The target was the BREX system ATP-binding domain-containing protein from Klebsiella pneumoniae.

Target sequence: RRIHSSGGQARNLYSELMKNMSTRNKPDGNALLSVVERFVTEARKEADTDGSEVSSVIHKRLAALSDMVGGYDFAKVIDAFWRGHEQDNETLKSNAIRWLRGEYTTKTDARHDLDVRTIISDASFYDSLKLMSLFVRQAGYAVLLVSLDE

Starting minibinder: MIYEFTLKGRRAEIYEDEETGEPIFPAVRARSKEDARRIAEEAQEEGPESSPPVILRIPEEALDALLEEEE

Predicted starting complex, target first:
């Protein structure tokens, strides 16, 4: 069966992978928030050291993603997460994480909530997973895929 | 391109981005749900703190589809 024959199937698969993402501290899944928090914490430390804006450091660290399919908006969403943290805006933080999980189904909602033009399902499953994998590495993790036939 | 190595007696693969030559996905194929759980636990226990592991569990057919798109 083709995993990529329908945008709905590819987006659902991507979303399930993001929900099941696990780390040492979250072995049962739901680790995406922790990964984003680690990235932002390191960007904030660098900004404090340099006397620069945190948003500028975020975009600098994610510059390599900008040339990838969806990478520009990905970086904007990470910055939106930071702005939500800075403003104590839990809705903005939650919306950023929802976007990263592929939970947005319309560009209109993503533009309204996050000021981005694209959603995860605009890209192929390969491109979306590649983008997330590189982000996870930028956050200081090592990625491992574990496959199972079911 | 795929590089193979042994991880606790298991064959593991490192998947390179054809365009950049950079490794993107180390992957291990589990033989069962119990095997997948053990692989994840071992990686999480043994991974270095400087680069701790993130585990992504993926259906084998989705992994195969990724390999077909990397040309």
């Amino acid at each position: 069966r083709r995993i990529h024959s329908s945008g709905g199937q590819a987006r659902n698969l991507y979303s399930e992978l993001m929900k099941n993402m696990s780390t040492r501290n979250k072995p049962d899944g739901n680790a995406l928030l922790s990964v984003v928090e680690r990235f932002v914490t390191e960007a904030r430390k660098e900004a404090d050291t340099d006397g620069s804006e945190v948003s500028s450091v975020i975009h600098k660290r994610l510059a390599a993603l900008s040339d990838m399919v969806g990478g520009y908006d990905f970086a904007k969403v990470i910055d939106a997460f930071w702005r939500g943290h800075e403003q104590d805006n839990e809705t903005l933080k939650s919306n950023a994480i929802r976007w990263l999980r592929g939970e947005y189904t319309t560009k209109t909602d993503a533009r309204h909530d996050l000021d981005v033009r694209t959603i995860i399902s605009d890209a192929s499953f390969y491109d979306s997973l590649k983008l997330m994998s590189l982000f996870v590495r930028q956050a200081g993790y090592a990625v491992l895929l574990v496959s199972l036939d079911e | 391109m795929i590089y193979e190595f042994t991880l606790k007696g298991r064959r593991a693969e490192i998947y390179e981005d054809e365009e950049t030559g950079e490794p993107i996905f180390p992957a291990v194929r589990a033989r069962s749900k119990e095997d997948a759980r053990r692989i994840a636990e071992e990686a999480q226990e043994e991974g270095p703190e400087s680069s701790p592991p993130v585990i992504l569990r993926i259906p084998e057919e989705a992994l195969d589809a990724l390999l077909e798109e990397e040309e």

All structures and outcomes here were computed predictions, and none was confirmed by experiment.

## Trial 1: Position 26

The change p.Pro26Phe merited attention because it greatly improved predicted binding. In binder strand 3, Pro26 had packed against target Val143 and formed a backbone hydrogen bond with target Leu145; Phe26 bonded to both backbones. Proline lacks an amide hydrogen, so a strand-favoring residue such as phenylalanine probably paired better with the target's strand. This design became the baseline.

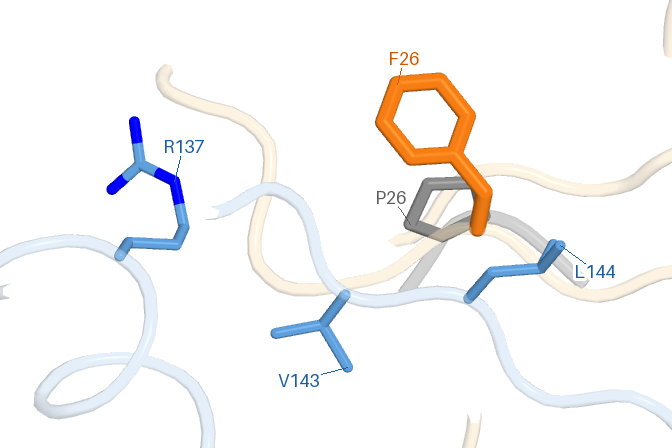
Binder p.Pro26Phe, with the old side chain gray, the new one orange, and target Arg137, Val143 and Leu144 blue. In every panel, a dashed line is a polar contact in that particular model; the text goes by what most predictions agree on, which may be fewer bonds.

## Trial 2: Positions 28, 29, 39, 51

Introduced together, p.Val28Leu, p.Arg29Ser, p.Ile39Lys and p.Ser51His severely compromised predicted affinity and were discarded. Binder Leu28 kept its strand pairing, but in helix 1, Lys39 lost the packing of Ile39 against target Val146. A charge beside this nonpolar surface may have been costly, although it was not tested alone.

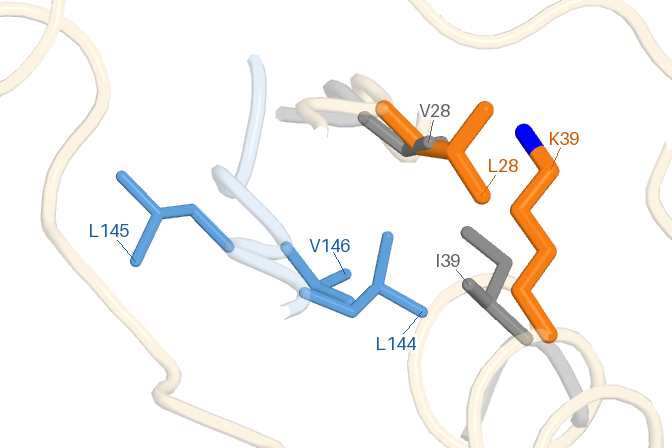
Binder p.Val28Leu and p.Ile39Lys with target Leu144, Leu145 and Val146.

## Trial 3: Positions 51, 55, 65, 66

The variant with p.Ser51Val, p.Ile55Met, p.Ala65Lys and p.Leu66Thr was expected to bind far less tightly than the baseline and was dropped. Binder Ile55 had rested against target Leu144, and binder Leu66, in helix 2, against target Phe125, Tyr126 and Leu129. Small, polar threonine might have covered that hydrophobic patch poorly, but the variant could not be placed reliably on the target.

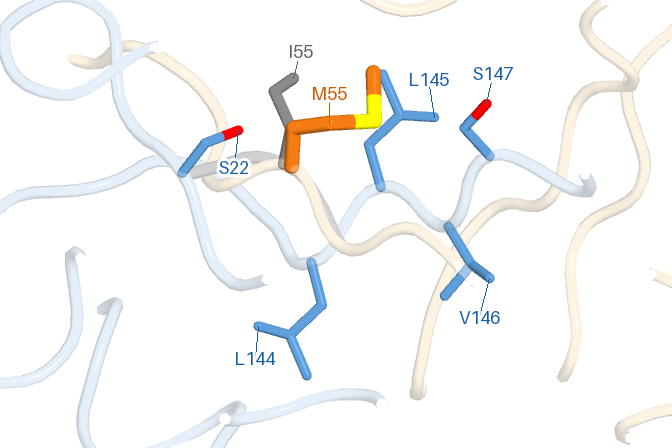
Binder p.Ile55Met with target Ser22 and Leu144 through Ser147.

## Trial 4: Position 62

The modelled outcome of p.Ala62Val was a complex of about the same stability, so the baseline stood. In helix 2, the larger valine kept alanine's contact with target Leu13 and reached target Phe125. Binder Ile58 and Pro59 lost contacts with that same patch, suggesting that packing had merely been redistributed.

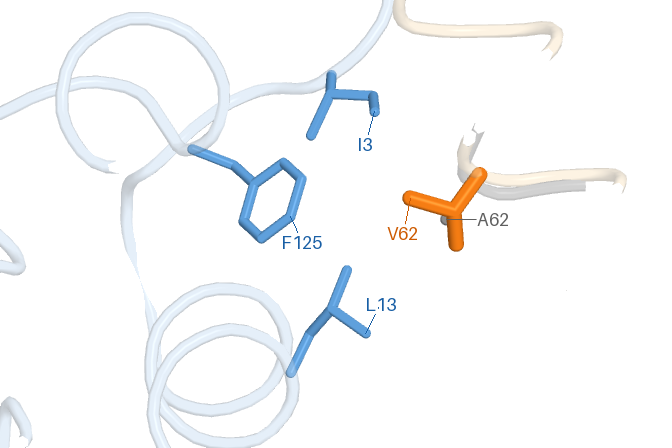
Binder p.Ala62Val with target Ile3, Leu13 and Phe125.

## Trial 5: Positions 23, 54, 57, 66

After p.Pro23Gly, p.Val54Phe, p.Arg57Lys and p.Leu66Val, the interface was predicted to be far less stable, and the set was rejected. Binder Val54, in strand 4, had sat among target Met21, Val136 and Tyr141. Phenylalanine may have overfilled that site while valine fell short at binder position 66, but no dependable bound arrangement emerged to support either idea.

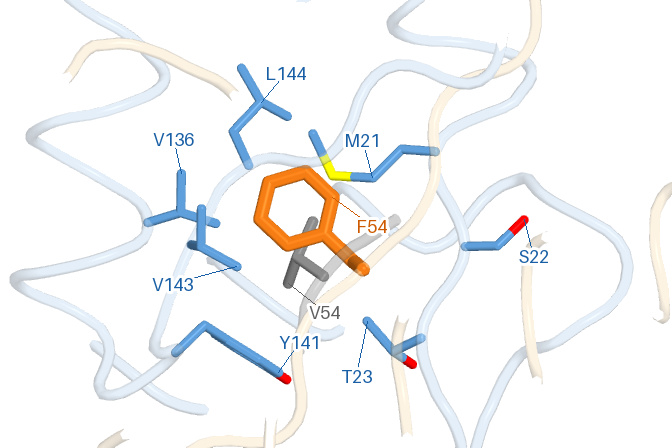
Binder p.Val54Phe with target residues including Met21, Val136 and Tyr141.

## Trial 6: Positions 15, 39, 58

The combination of p.Tyr15His, p.Ile39Leu and p.Ile58Leu was instructive because it greatly impaired predicted binding; it was not kept. Binder residue 39 lost its packing against target Val146. Binder residue 58 gained target Leu145 but gave up target Phe125, Ser147 and a backbone bond to Leu148. Leucine and isoleucine differ only in branching, so shape may have mattered, though the contribution of binder His15 was unknown.

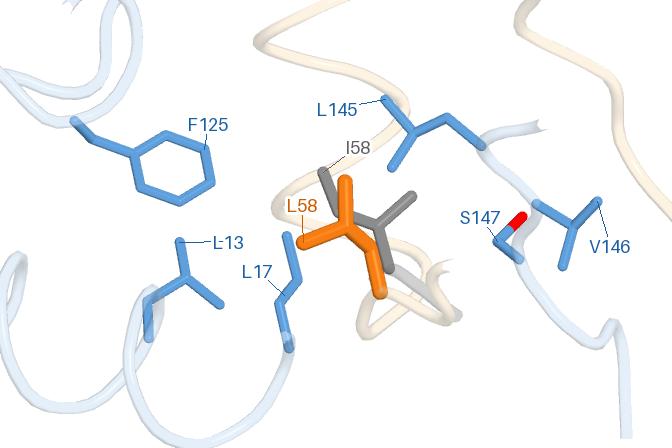
Binder p.Ile58Leu with target residues including Leu17, Phe125 and Leu145.

## Trial 7: Position 28

On its own, p.Val28Ala gave a predicted affinity that was roughly conserved, and the baseline stayed. Both residues made backbone hydrogen bonds with target Leu145 and Ser147, so this strand 3 position apparently worked mainly through its backbone.

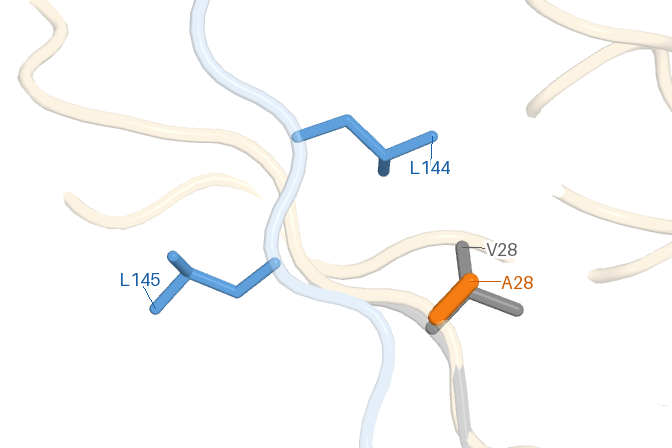
Binder p.Val28Ala with target Leu144 and Leu145.

## Trial 8: Positions 15, 28, 43, 57

The variant carrying p.Tyr15Val, p.Val28Ala, p.Ala43Ile and p.Arg57Val was expected to bind more tightly, and it became the baseline. In strand 4, binder Arg57 had only grazed the target, whereas Val57 packed against target Leu148. Binder Val15 and Ile43 made marginal contact, and binder Ala30 extended the backbone pairing to target Asp149. A nonpolar, strand-favoring valine plausibly suited position 57, but the gain belonged to the whole set.

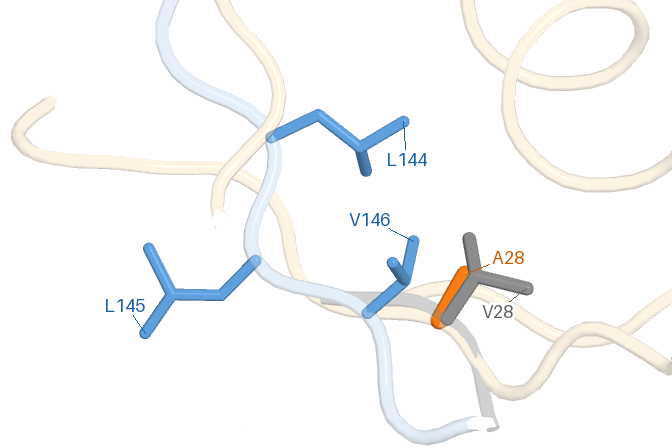
Binder p.Val28Ala with target Leu144, Leu145 and Val146.

## Trial 9: Position 23

The computed outcome of p.Pro23Lys was essentially unchanged stability, and the baseline was retained. This loop residue lost proline's packing against target Arg137 but kept its hydrogen bond there. That bond used the binder's backbone, which may explain why such different side chains were tolerated.

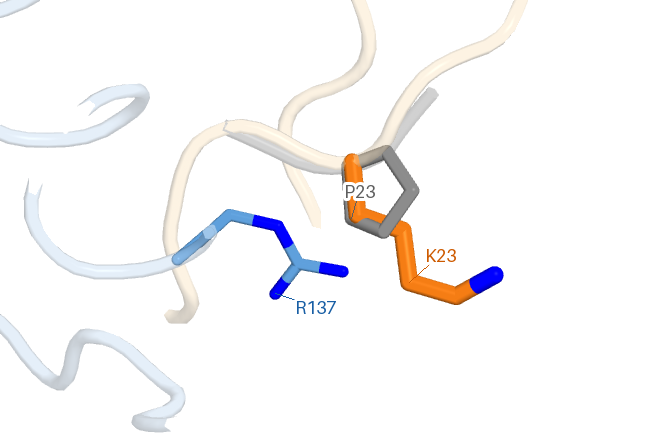
Binder p.Pro23Lys with target Arg137.

## Trial 10: Positions 24, 60, 63, 65

With p.Ile24Val, p.Glu60Leu, p.Leu63Val and p.Ala65Leu, the modelled interface was less stable, and the changes were set aside. Binder Leu65 reached target Ser5, Ala10, Leu13 and Phe125, and binder Val24 added target Leu134. However, shortening binder Leu63 removed its packing against target Leu145, and binder Ile58 parted from target Leu17. The new contacts perhaps could not repay these losses around the paired strands.

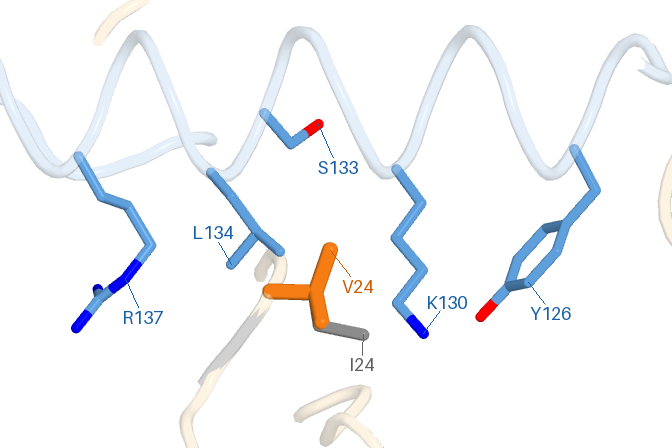
Binder p.Ile24Val with target residues including Lys130, Ser133 and Leu134.

## Trial 11: Position 58

Taken alone, p.Ile58Leu was informative because it hardly moved predicted binding; it was not adopted. In the loop after strand 4, leucine kept the packing against target Leu17 and Leu145 and the backbone bond to target Val146. These apparently sufficed, although contact with target Phe125 disappeared, as did the salt bridge from binder Asp17 to target Lys130.

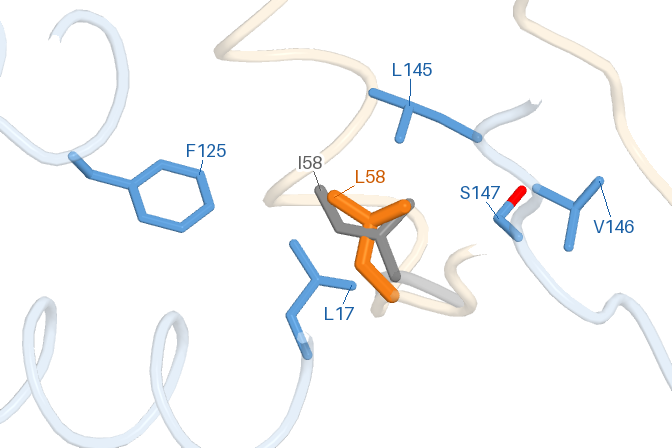
Binder p.Ile58Leu with target Leu17, Phe125 and Leu145 through Ser147.

## Trial 12: Positions 24, 58, 70

Introduced into the binder, p.Ile24Ala, p.Ile58Leu and p.Glu70Arg lowered predicted affinity and were discarded. Binder Ala24 lost isoleucine's packing against target Lys130. Binder Glu70 had hydrogen-bonded to target Tyr126, whereas Arg70 brought a positive charge close to that same lysine. Since p.Ile58Leu alone had been neutral, lost packing at position 24 or repulsion at 70 seemed the likelier cause.

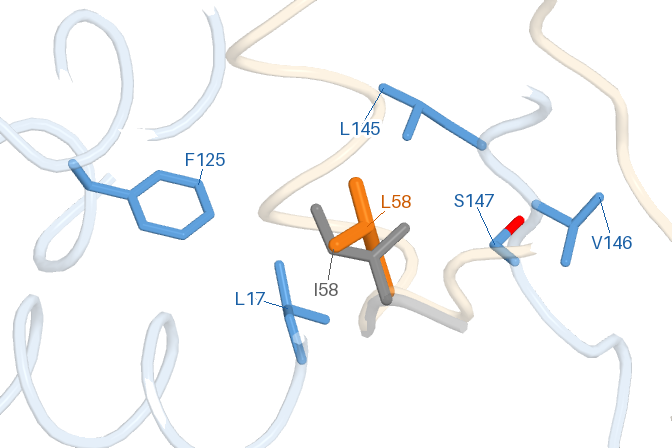
Binder p.Ile58Leu beside target Leu17, Phe125 and Leu145 through Ser147.

## Trial 13: Positions 36, 56, 66

The p.Ala36Gly, p.Leu56Ser and p.Leu66Ala variant was expected to bind far more weakly and was rejected. Binder Leu56 had packed among target Leu17, Met21 and Leu145, binder Ala36 against target Val146, and binder Leu66 against the patch around target Phe125. Each change removed nonpolar surface, a likely cost, though the variant's position on the target was too uncertain to reveal new contacts.

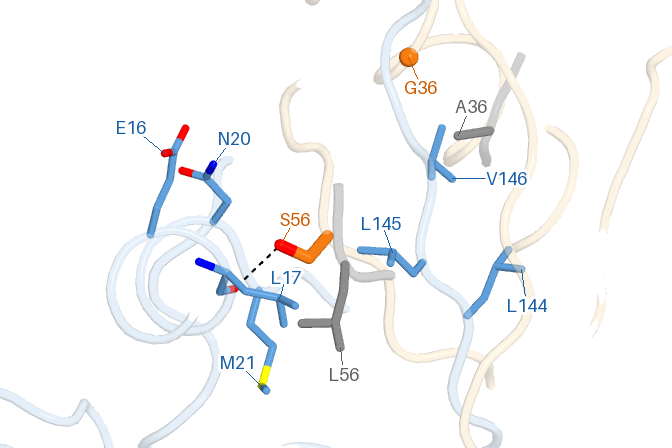
Binder p.Leu56Ser and p.Ala36Gly with target residues including Leu17, Met21 and Val146.

## Trial 14: Positions 23, 51, 70

The predicted outcome of p.Pro23Lys, p.Ser51Leu and p.Glu70Ala was a more stable complex, which became the baseline. Binder loop residue Ser51 had touched target Tyr141 and Ala142; Leu51 lay against target Arg137, Gly140 and Tyr141. Binder Ala70 still packed against target Tyr126 without glutamate's hydrogen bond. As p.Pro23Lys alone had been neutral, the gain may have come from leucine's larger nonpolar surface, alanine's preference for helices, or the combination.

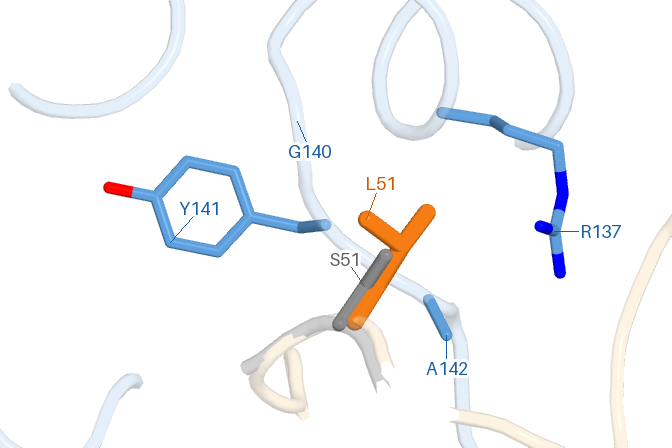
Binder p.Ser51Leu with target Arg137, Gly140, Tyr141 and Ala142.

## Trial 15: Positions 16, 25, 62

After p.Glu16Arg, p.Phe25Tyr and p.Ala62Val, the computed interface was much less stable, so the baseline held. Binder Tyr25 kept phenylalanine's contacts with target Val143 and Leu145, but may have brought a hydroxyl into nonpolar surroundings. Binder Val62, tolerated earlier, again replaced binder Ile58 against target Phe125, while binder position 16 had no lasting contact before or after. The contacts singled out no cause.

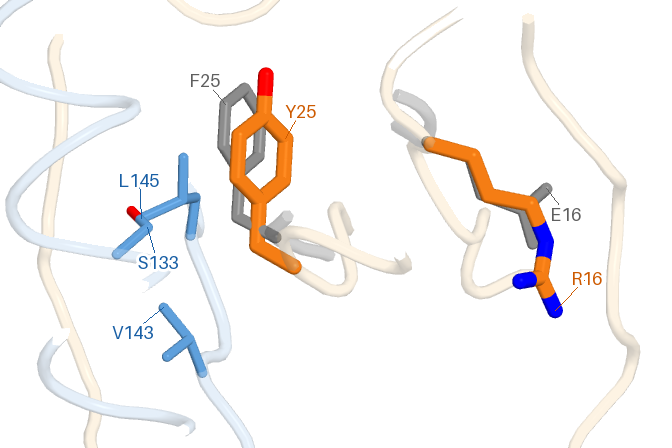
Binder p.Phe25Tyr and p.Glu16Arg with target Ser133, Val143 and Leu145.

## Trial 16: Positions 26, 30, 55, 58

The set p.Phe26Met, p.Ala30Arg, p.Ile55Leu and p.Ile58Thr was notable because it sharply impaired predicted binding; it was dropped. All the original residues had made backbone hydrogen bonds to the target, and binder Ile58 had also packed against target Leu17, Phe125 and Leu145. Polar threonine or disturbed strand pairing could have been responsible, but the variant yielded no trustworthy complex to inspect.

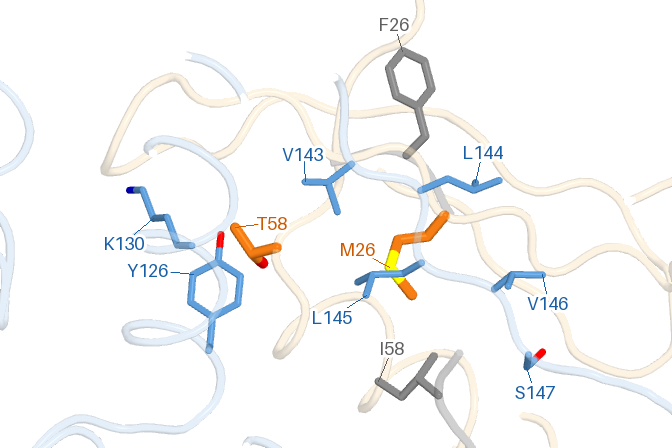
Binder p.Phe26Met and p.Ile58Thr, laid onto the earlier design's pose, with target residues including Val143 through Ser147.

## Trial 17: Position 5

Introduced alone, p.Phe5Arg severely reduced predicted affinity and was not kept. Neither side chain, in binder strand 1, made steady contact with the target, yet the salt bridge from binder Asp17 to target Lys130 was lost, along with some loop packing. Direct contacts did not explain the result; replacing an aromatic ring with a charge may have disturbed the binder's own fold.

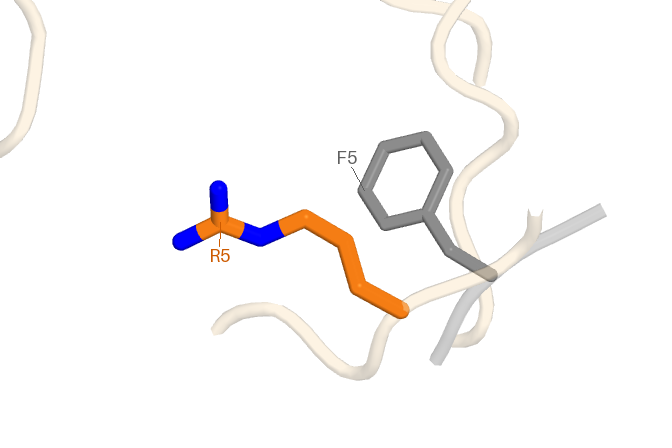
Binder p.Phe5Arg, with no target residue close enough to be drawn.

## Trial 18: Positions 26, 51, 69, 70

The variant with p.Phe26Arg, p.Leu51Gly, p.Glu69Ala and p.Ala70Glu was expected to bind far less tightly and was rejected. Binder Arg26 kept the backbone bonds but lost phenylalanine's packing against target Leu144. Binder Gly51 only brushed the surface that leucine had covered, and binder residues 69 and 70 no longer packed against target Tyr126. Strand pairing thus seemed insufficient without the surrounding side-chain packing.

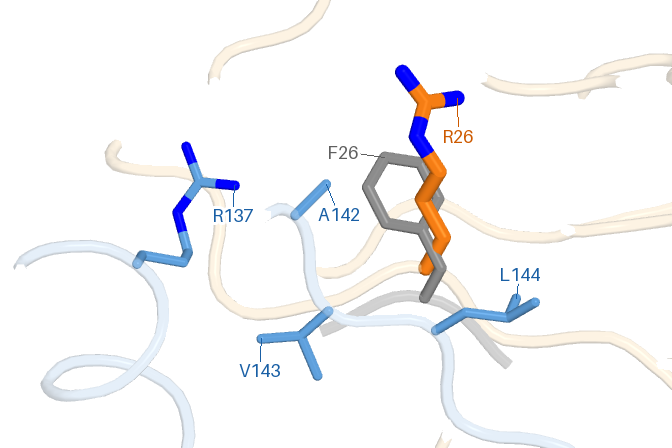
Binder p.Phe26Arg with target Arg137, Ala142, Val143 and Leu144.

## What the predictions favored

The best design came from trial 14 and was predicted to bind far better than the start. It carried p.Pro26Phe from trial 1; p.Tyr15Val, p.Val28Ala, p.Ala43Ile and p.Arg57Val from trial 8; and p.Pro23Lys, p.Ser51Leu and p.Glu70Ala.

Final sequence: MIYEFTLKGRRAEIVEDEETGEKIFFAARARSKEDARRIAEEIQEEGPESLPPVILVIPEEALDALLEEAE

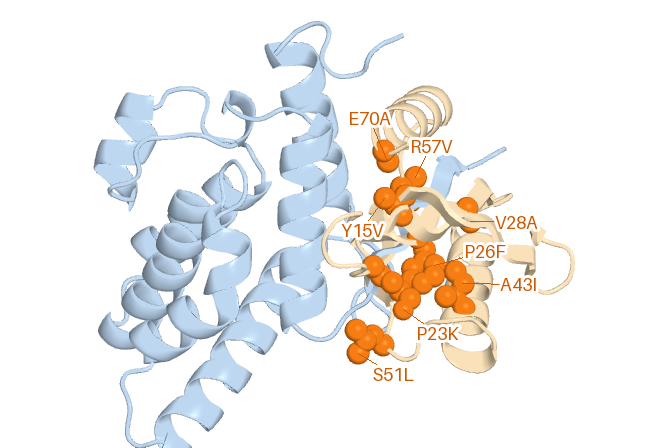
The final complex, with the target pale blue, the binder pale orange, and side chains that differ from the start as orange spheres.

The predictions favored a binder whose strands 3 and 4 paired with the target's backbone from Ala142 to Asp149, supported by nonpolar side chains. In the binder, phenylalanine in place of proline at 26 was the only individually demonstrated gain. The preferred packing used Phe25, compact Val54, and larger aliphatic residues at 56, 58, 63 and 66, with Leu51 and Val57 supported only as parts of sets. Position 23 accepted proline or lysine, 28 and 62 alanine or valine, and 58 isoleucine or leucine.

The predictions argued against arginine at binder position 5, even without target contact. Less certainly, because the changes came in groups, they disfavored shrinking binder Leu56 or Leu66, enlarging Val54, adding polar groups at nonpolar contacts, and placing positive charge near target Lys130.